Fitting a nanobody to a PLAT domain

How can one binder suit a surface where greasy and charged side chains lie close together? Nonpolar groups gain from being covered, while charged groups pay for losing water unless they find a partner. That is the problem posed by this site, a patch of strands and loops on a PLAT domain-containing protein from Proteaceae. All structures and binding effects here are inferred by computation rather than observed.

Target sequence: MGMSVKDHHLFFFFALVLSSAIVAQCDDCVYTVLVKTGSNIKGGTDSIISLNLSSADGDSLEISNLVSWGGLGGPGRDYFERGNVDLFRGKAKCLKTPVCAMKLTSDGSGRHHGWFCKYVDVASDRAHQHFTVEQWLAKDAPPFELQAIRNNCSHGLKNHRKLQQQQIPSDFTII

Starting nanobody: QVQLQESGGGLVQAGGSLRLSCAASGNTLNLFVMGWYRQAPGKEREFVAAIWRSGATAYADSVKGRFTISRDNAKNTVYLQMNSLKPEDTAVYYCASLNLDYWGQGTQVTVSS

Numbering runs sequentially along each chain, rather than by an antibody scheme. The nanobody meets the target with its framework and its binding loops, CDR1, CDR2 and CDR3. Each mutant is made from, and compared with, the best design so far, called the incumbent.

Problem: Consider W52R. The binder's Trp52, in CDR2, lies against the target's Thr32, Val33, Leu34, Leu87, Asp121 and His128. Does the mutation raise, lower, or preserve predicted binding?

Solution: It lowers it sharply, and the mutant cannot be placed reliably on the target. Although Asp121 offers an opposite charge, arginine probably makes a poor cover for the surrounding leucines.

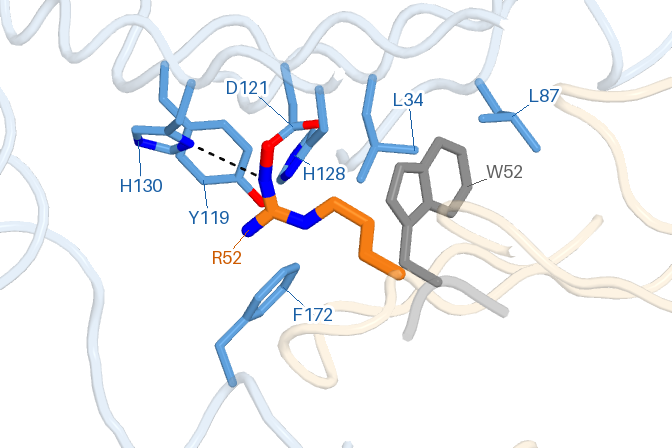
W52R is shown with the old side chain in gray, the new one in orange, and target residues, including Leu34, Leu87 and Asp121, in blue. Dashes in these pictures mark polar contacts in a single prediction; only those that persist from model to model count as bonds in the text.

Problem: The binder's Leu98, in CDR3, rests against the target's Arg89 and hydrogen-bonds to it through its backbone. Is L98Q expected to hold the target more firmly than the incumbent does?

Solution: No, far less firmly, and no trustworthy arrangement emerges. Glutamine could make the same backbone bond, so the loss probably reflects the leucine side chain's nonpolar fit.

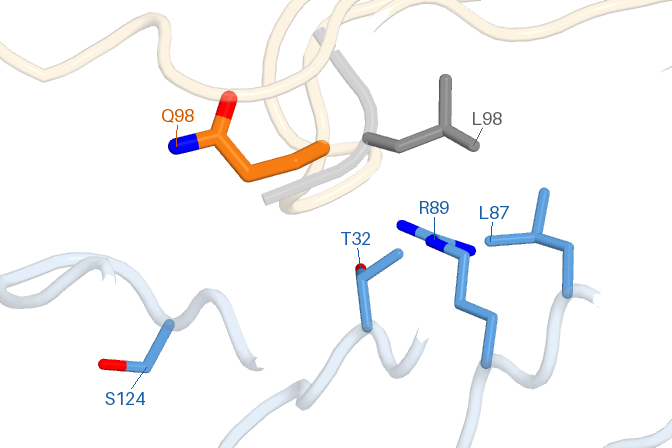
L98Q, laid onto the earlier design's pose, is shown with target Thr32, Leu87, Arg89 and Ser124.

Problem: The binder's Ala56 grazes the target's Leu34 and Tyr119, while Leu98 meets Arg89 and Leu100 meets Asp125. What happens to predicted binding in the A56G/L98P/L100I mutant?

Solution: It likely goes far down, leaving the docking uncertain. Proline restricts the backbone and might distort CDR3, but the blame cannot be divided among the mutations.

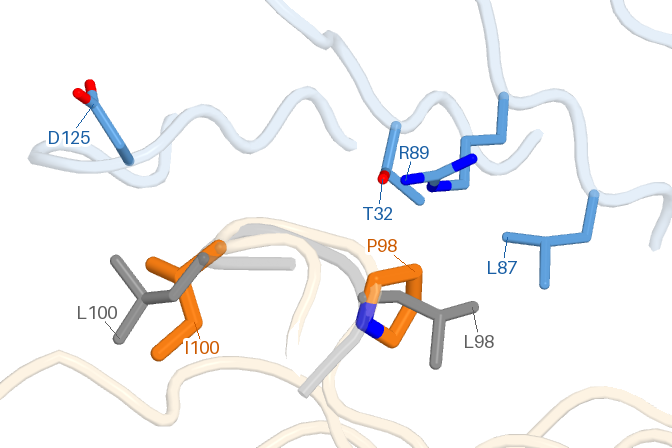
L98P and L100I are shown with target Thr32, Leu87, Arg89 and Asp125.

Problem: The binder's Ala50, in CDR2, only brushes the target's Leu87. Is A50Y a neutral change for predicted binding?

Solution: No, it is strongly detrimental, and the complex has no dependable geometry. A light contact need not mean spare room, and tyrosine may be too large to fit here.

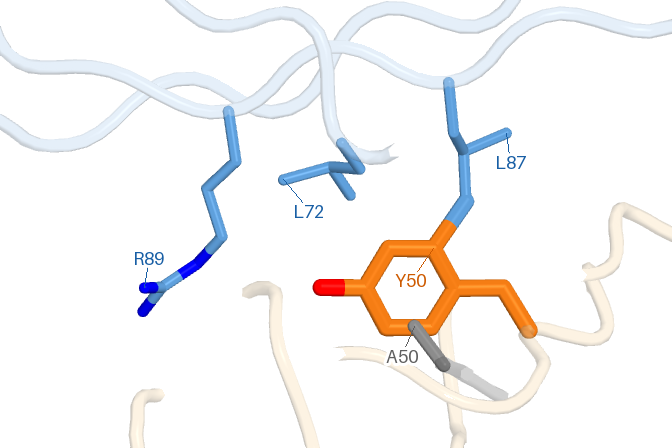
A50Y is shown with target Leu72, Leu87 and Arg89.

Problem: Consider F32L. The binder's Phe32, in CDR1, touches the target loop at Arg126 and Ala127, along with the adjoining His128. Does the mutation raise, lower, or preserve modelled binding?

Solution: It raises it, and this mutant becomes the incumbent. Leu32 keeps only Arg126, but its neighbors adjust. The binder's Asn30 trades a hydrogen bond to the Asp125 backbone for contact with Arg126, and its Asn99 shifts from bonding with the Ser124 backbone to that of Asp125. In this setting, a smaller side chain may let the loops settle together better.

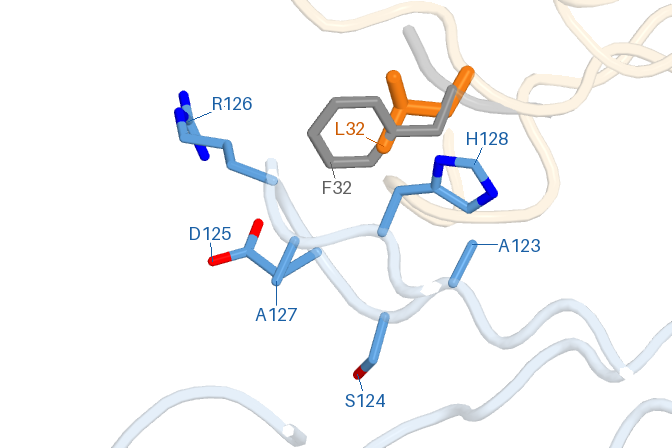
F32L is shown with the target stretch from Ala123 to His128.

Problem: The binder's Ser54, in CDR2, has no lasting contact with the target. Does S54N give a firmer predicted grip than the incumbent has?

Solution: No, a much weaker one. Asn54 finds no regular partner either, so the contacts do not explain the drop.

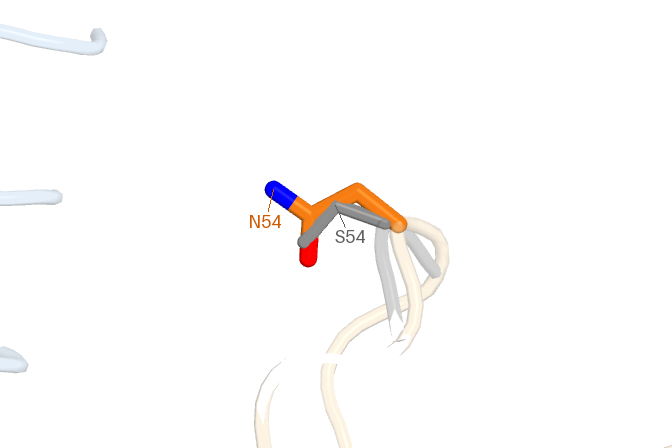
S54N is shown with no target residue close enough to draw.

Problem: The binder's Leu32 leans on the target's Arg126. What happens to predicted binding in the L32Y mutant?

Solution: It likely goes down. Tyr32 reaches Ala127 and His128 but leaves Arg126. The binder's Asn30 also loses Arg126, and Asn99 returns to Ser124 at the expense of a bond to Asp125. The ring seems to undo much of the adjustment that leucine allowed.

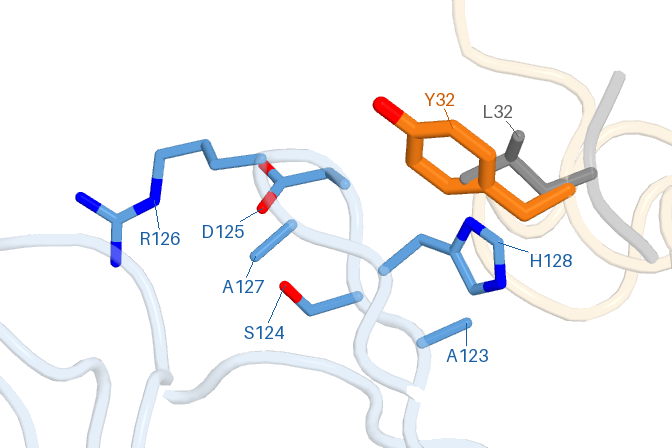
L32Y is shown with target Ala123 through His128.

Problem: The binder's Asn30 touches the target's Arg126, and Asn99 hydrogen-bonds to the Asp125 backbone. Trp52 now covers Thr32, Leu34, Leu87, Asp121 and Ala123. Is N30M/W52F/N99I neutral for predicted binding?

Solution: No, it is detrimental. Met30 has no stable contact, Phe52 keeps Leu34, Leu87 and Asp121, and Ile99 lies along Ala123, Ser124 and Asp125 without the hydrogen bonds. The binder's Leu29 picks up the target loop, while Leu100 and Asp61 lose contacts. Losing the bonds to Asp125 may matter, but this mutant alone cannot single out a cause.

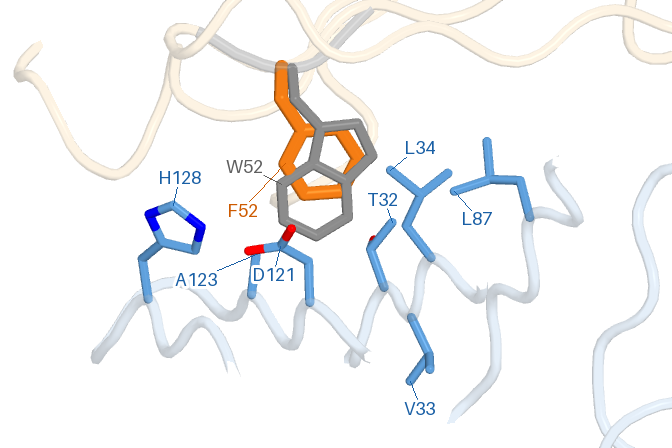
W52F is shown with target residues including Leu34, Leu87, Asp121 and His128.

Problem: Consider W52F by itself, again replacing the tryptophan that spans the target's Thr32, Leu34, Leu87, Asp121 and Ala123. Does it raise, lower, or preserve predicted binding?

Solution: It raises it, and the incumbent now carries Leu32 and Phe52. The smaller ring retains Leu34, Leu87 and Asp121, while the binder's Leu32 gains Ala127. Phenylalanine plausibly covers the leucines with less crowding. The previous mutant's loss therefore points to N30M, N99I or their combination with it.

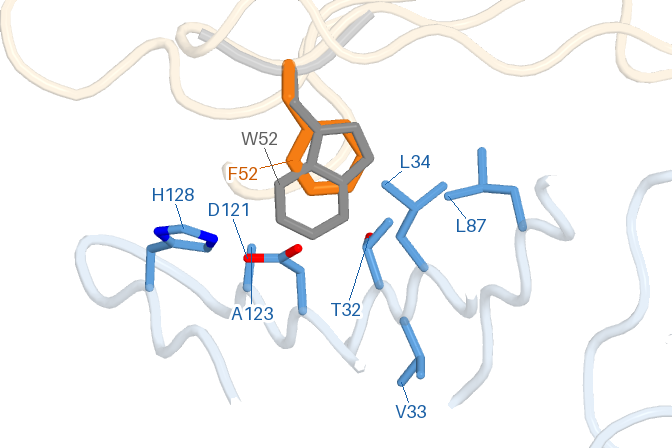
W52F is shown with target residues including Thr32, Leu34, Leu87 and Asp121.

Problem: The binder's Ala56, in CDR2, sits just within reach of the target's Leu34 and Tyr119. Is A56N modelled to bind more firmly than the incumbent?

Solution: No, about as firmly, so it is not kept. Asn56 presses against both residues and hydrogen-bonds to Asp121. The new bond may only repay the cost of taking polar groups out of water.

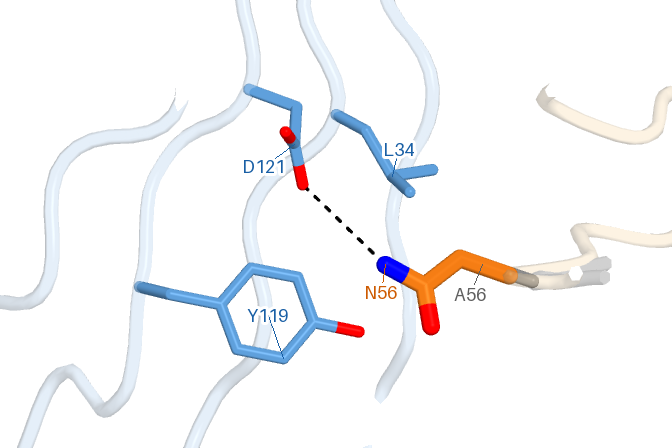
A56N is shown with target Leu34, Tyr119 and Asp121.

Problem: The binder's Leu32 touches the target's Arg126 and Ala127, Ser54 has no regular partner, and Ala56 skims Leu34 and Tyr119. What happens to predicted binding in the L32Y/S54N/A56N mutant?

Solution: It likely goes up, and all these mutations join the incumbent. Tyr32 spans Arg126, Ala127 and His128. Both asparagines hydrogen-bond to Asp121, with Asn54 also against His128 and Asn56 against Leu34 and Tyr119. The binder's Asn30 and Asn99 return to their starting backbone partners, Asp125 and Ser124.

None of these mutations helped alone, though L32Y and S54N were tested beside Trp52. They may cooperate, or Phe52 may make room for them, so none earns individual credit.

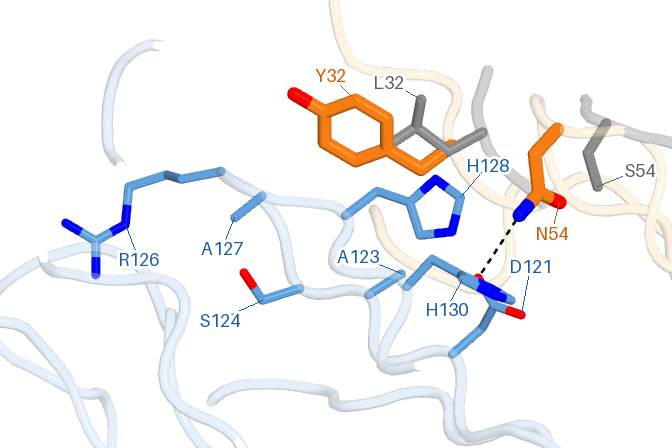
L32Y and S54N are shown with target residues including Asp121, Arg126, Ala127 and His128.

Problem: The binder's Tyr32 lies across the target's Arg126, Ala127 and His128. Is Y32Q neutral as far as predicted binding goes?

Solution: No, it is detrimental. Gln32 keeps Ala127 and His128 but loses Arg126, and the binder's Asn30 loses its bond to Asp125. Tyrosine also missed Arg126 when it fared worse earlier, which suggests that reaching this arginine matters.

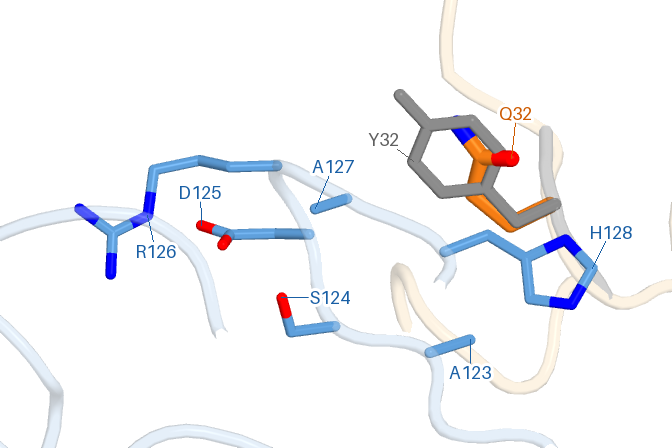
Y32Q is shown with target Ala123 through His128.

Problem: Consider Y32L/Y59R/L100M. The binder's Tyr32 covers the target's Arg126 through His128, Tyr59 brushes Arg77, and Leu100 rests on Asp125. Do the mutations raise, lower, or preserve computed binding?

Solution: They lower it. Each replacement keeps the same partners, but the binder's Asn30 loses its bond to Asp125 and Asn56 slips off Leu34. Arg59 may also be repelled by Arg77, although no mutation is isolated here.

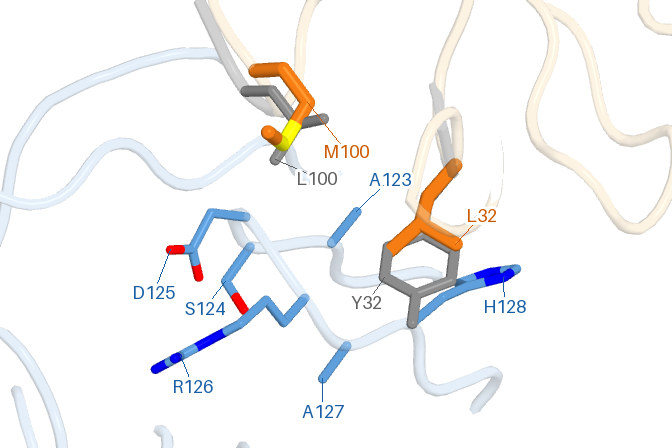
Y32L and L100M are shown with target residues including Asp125, Arg126, Ala127 and His128.

Problem: The binder's Thr57, in CDR2, makes only glancing contact with the target's Leu34 and Val85. Should we expect T57A to bind more firmly than the incumbent?

Solution: No, just about as firmly, and the incumbent stays. Ala57 remains marginal, and neighboring Ala58 loses its contact with the target's Leu87. The threonine side chain apparently contributes little.

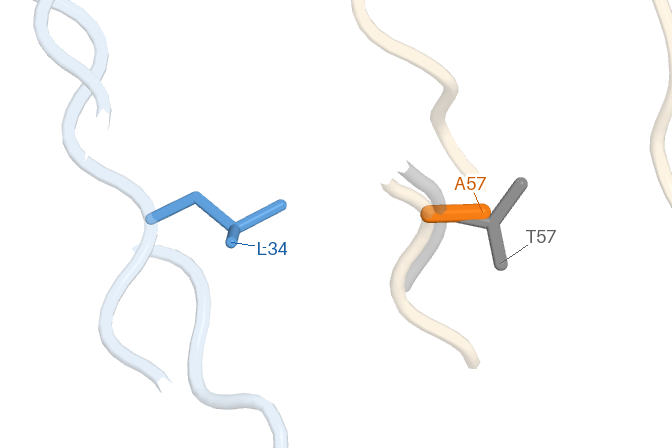
T57A is shown with target Leu34.

Problem: The binder's Asn56 touches the target's Leu34 and Tyr119 and hydrogen-bonds to Asp121. What happens to predicted binding in the N56L mutant?

Solution: It likely stays put, so Asn56 remains. Leu56 fits against the same residues without the bond, and the binder's Leu98 gains a backbone hydrogen bond to the target's Thr32. Nonpolar contact may make up for the lost polar one at this mixed spot.

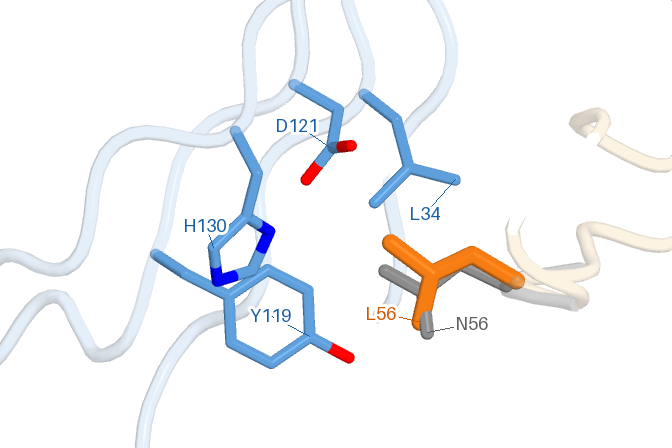
N56L is shown with target Leu34, Tyr119, Asp121 and His130.

Problem: The binder's Ser97, in CDR3, scarcely reaches the target's Arg89. Is S97G a neutral change for modelled binding?

Solution: Yes, roughly neutral, and it is not adopted. Gly97 has no persistent contact, suggesting that the serine's light touch adds little.

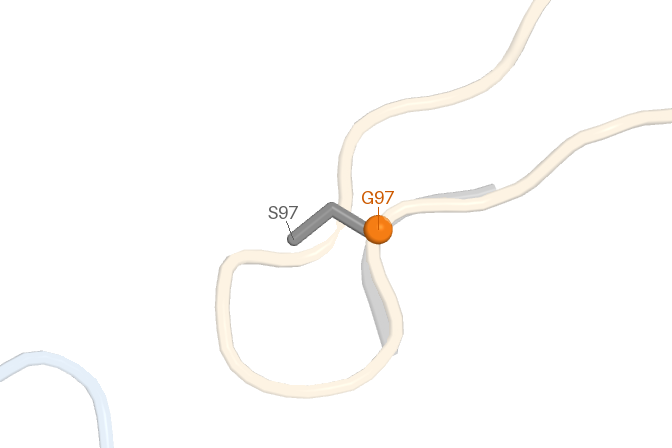
S97G is shown with no target residue near enough to draw.

Problem: Consider N30R. The binder's Asn30, in CDR1, hydrogen-bonds to the backbone of the target's Asp125. Does the mutation raise, lower, or preserve predicted binding?

Solution: It roughly preserves it, leaving the incumbent unchanged. Arg30 gives up the bond and lies against Arg126. Arginines can stack despite their like charges, which may offset the loss.

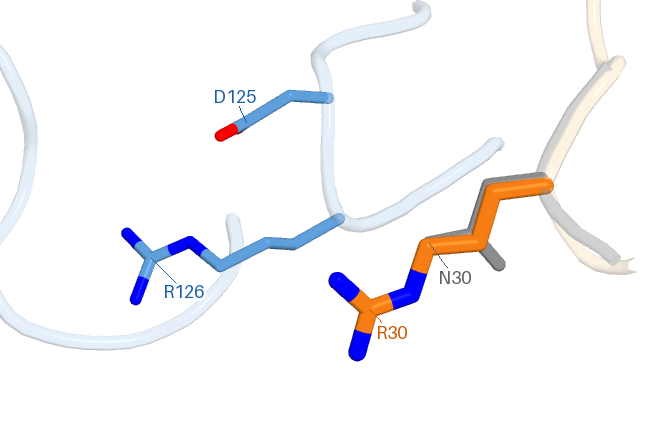
N30R is shown with target Asp125 and Arg126.

The best design overall carries F32Y/W52F/S54N/A56N relative to the start. It is predicted to bind far better than the starting nanobody, with a confidently modelled interface.

Final nanobody: QVQLQESGGGLVQAGGSLRLSCAASGNTLNLYVMGWYRQAPGKEREFVAAIFRNGNTAYADSVKGRFTISRDNAKNTVYLQMNSLKPEDTAVYYCASLNLDYWGQGTQVTVSS

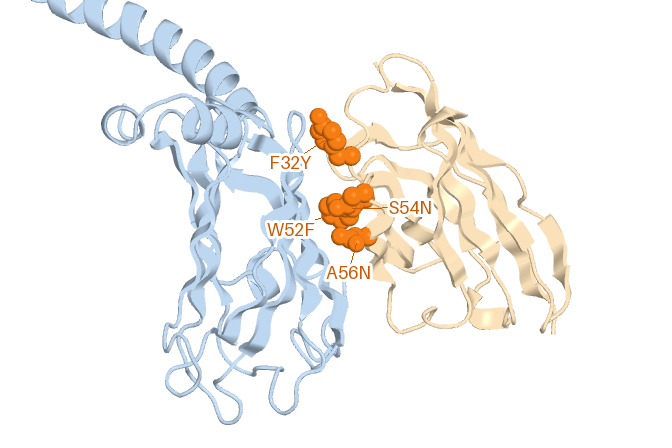
The whole final complex is shown with the target in pale blue, the binder in pale orange, and side chains that differ from the start as orange spheres.

What does this target want from a binder? The predictions favor a compact aromatic ring at binder position 52, over the target's Leu34 and Leu87, and leucine at 98, beside Arg89. At 32 they favor a side chain that reaches Arg126: leucine in the earlier setting, and tyrosine alongside Phe52, Asn54 and Asn56. In that combination, the asparagine at 54 offers a hydrogen bond to Asp121, while 56 accepts either asparagine or leucine.

Around this core, the binder's Phe47 covers the target's Leu72 and Leu87, Asn99 bonds to the loop backbone, and Asp61 and Asp101 form salt bridges with Arg77 and Arg89, respectively. None of these was tested alone. Positions 30, 57 and 97 each tolerate the single substitution tried.

The predictions disfavor arginine at 52, glutamine at 32 or 98, and a bulky ring in place of Ala50. They also warn against judging a mutation by added contacts alone, or assuming that its effect will hold once its neighbors change.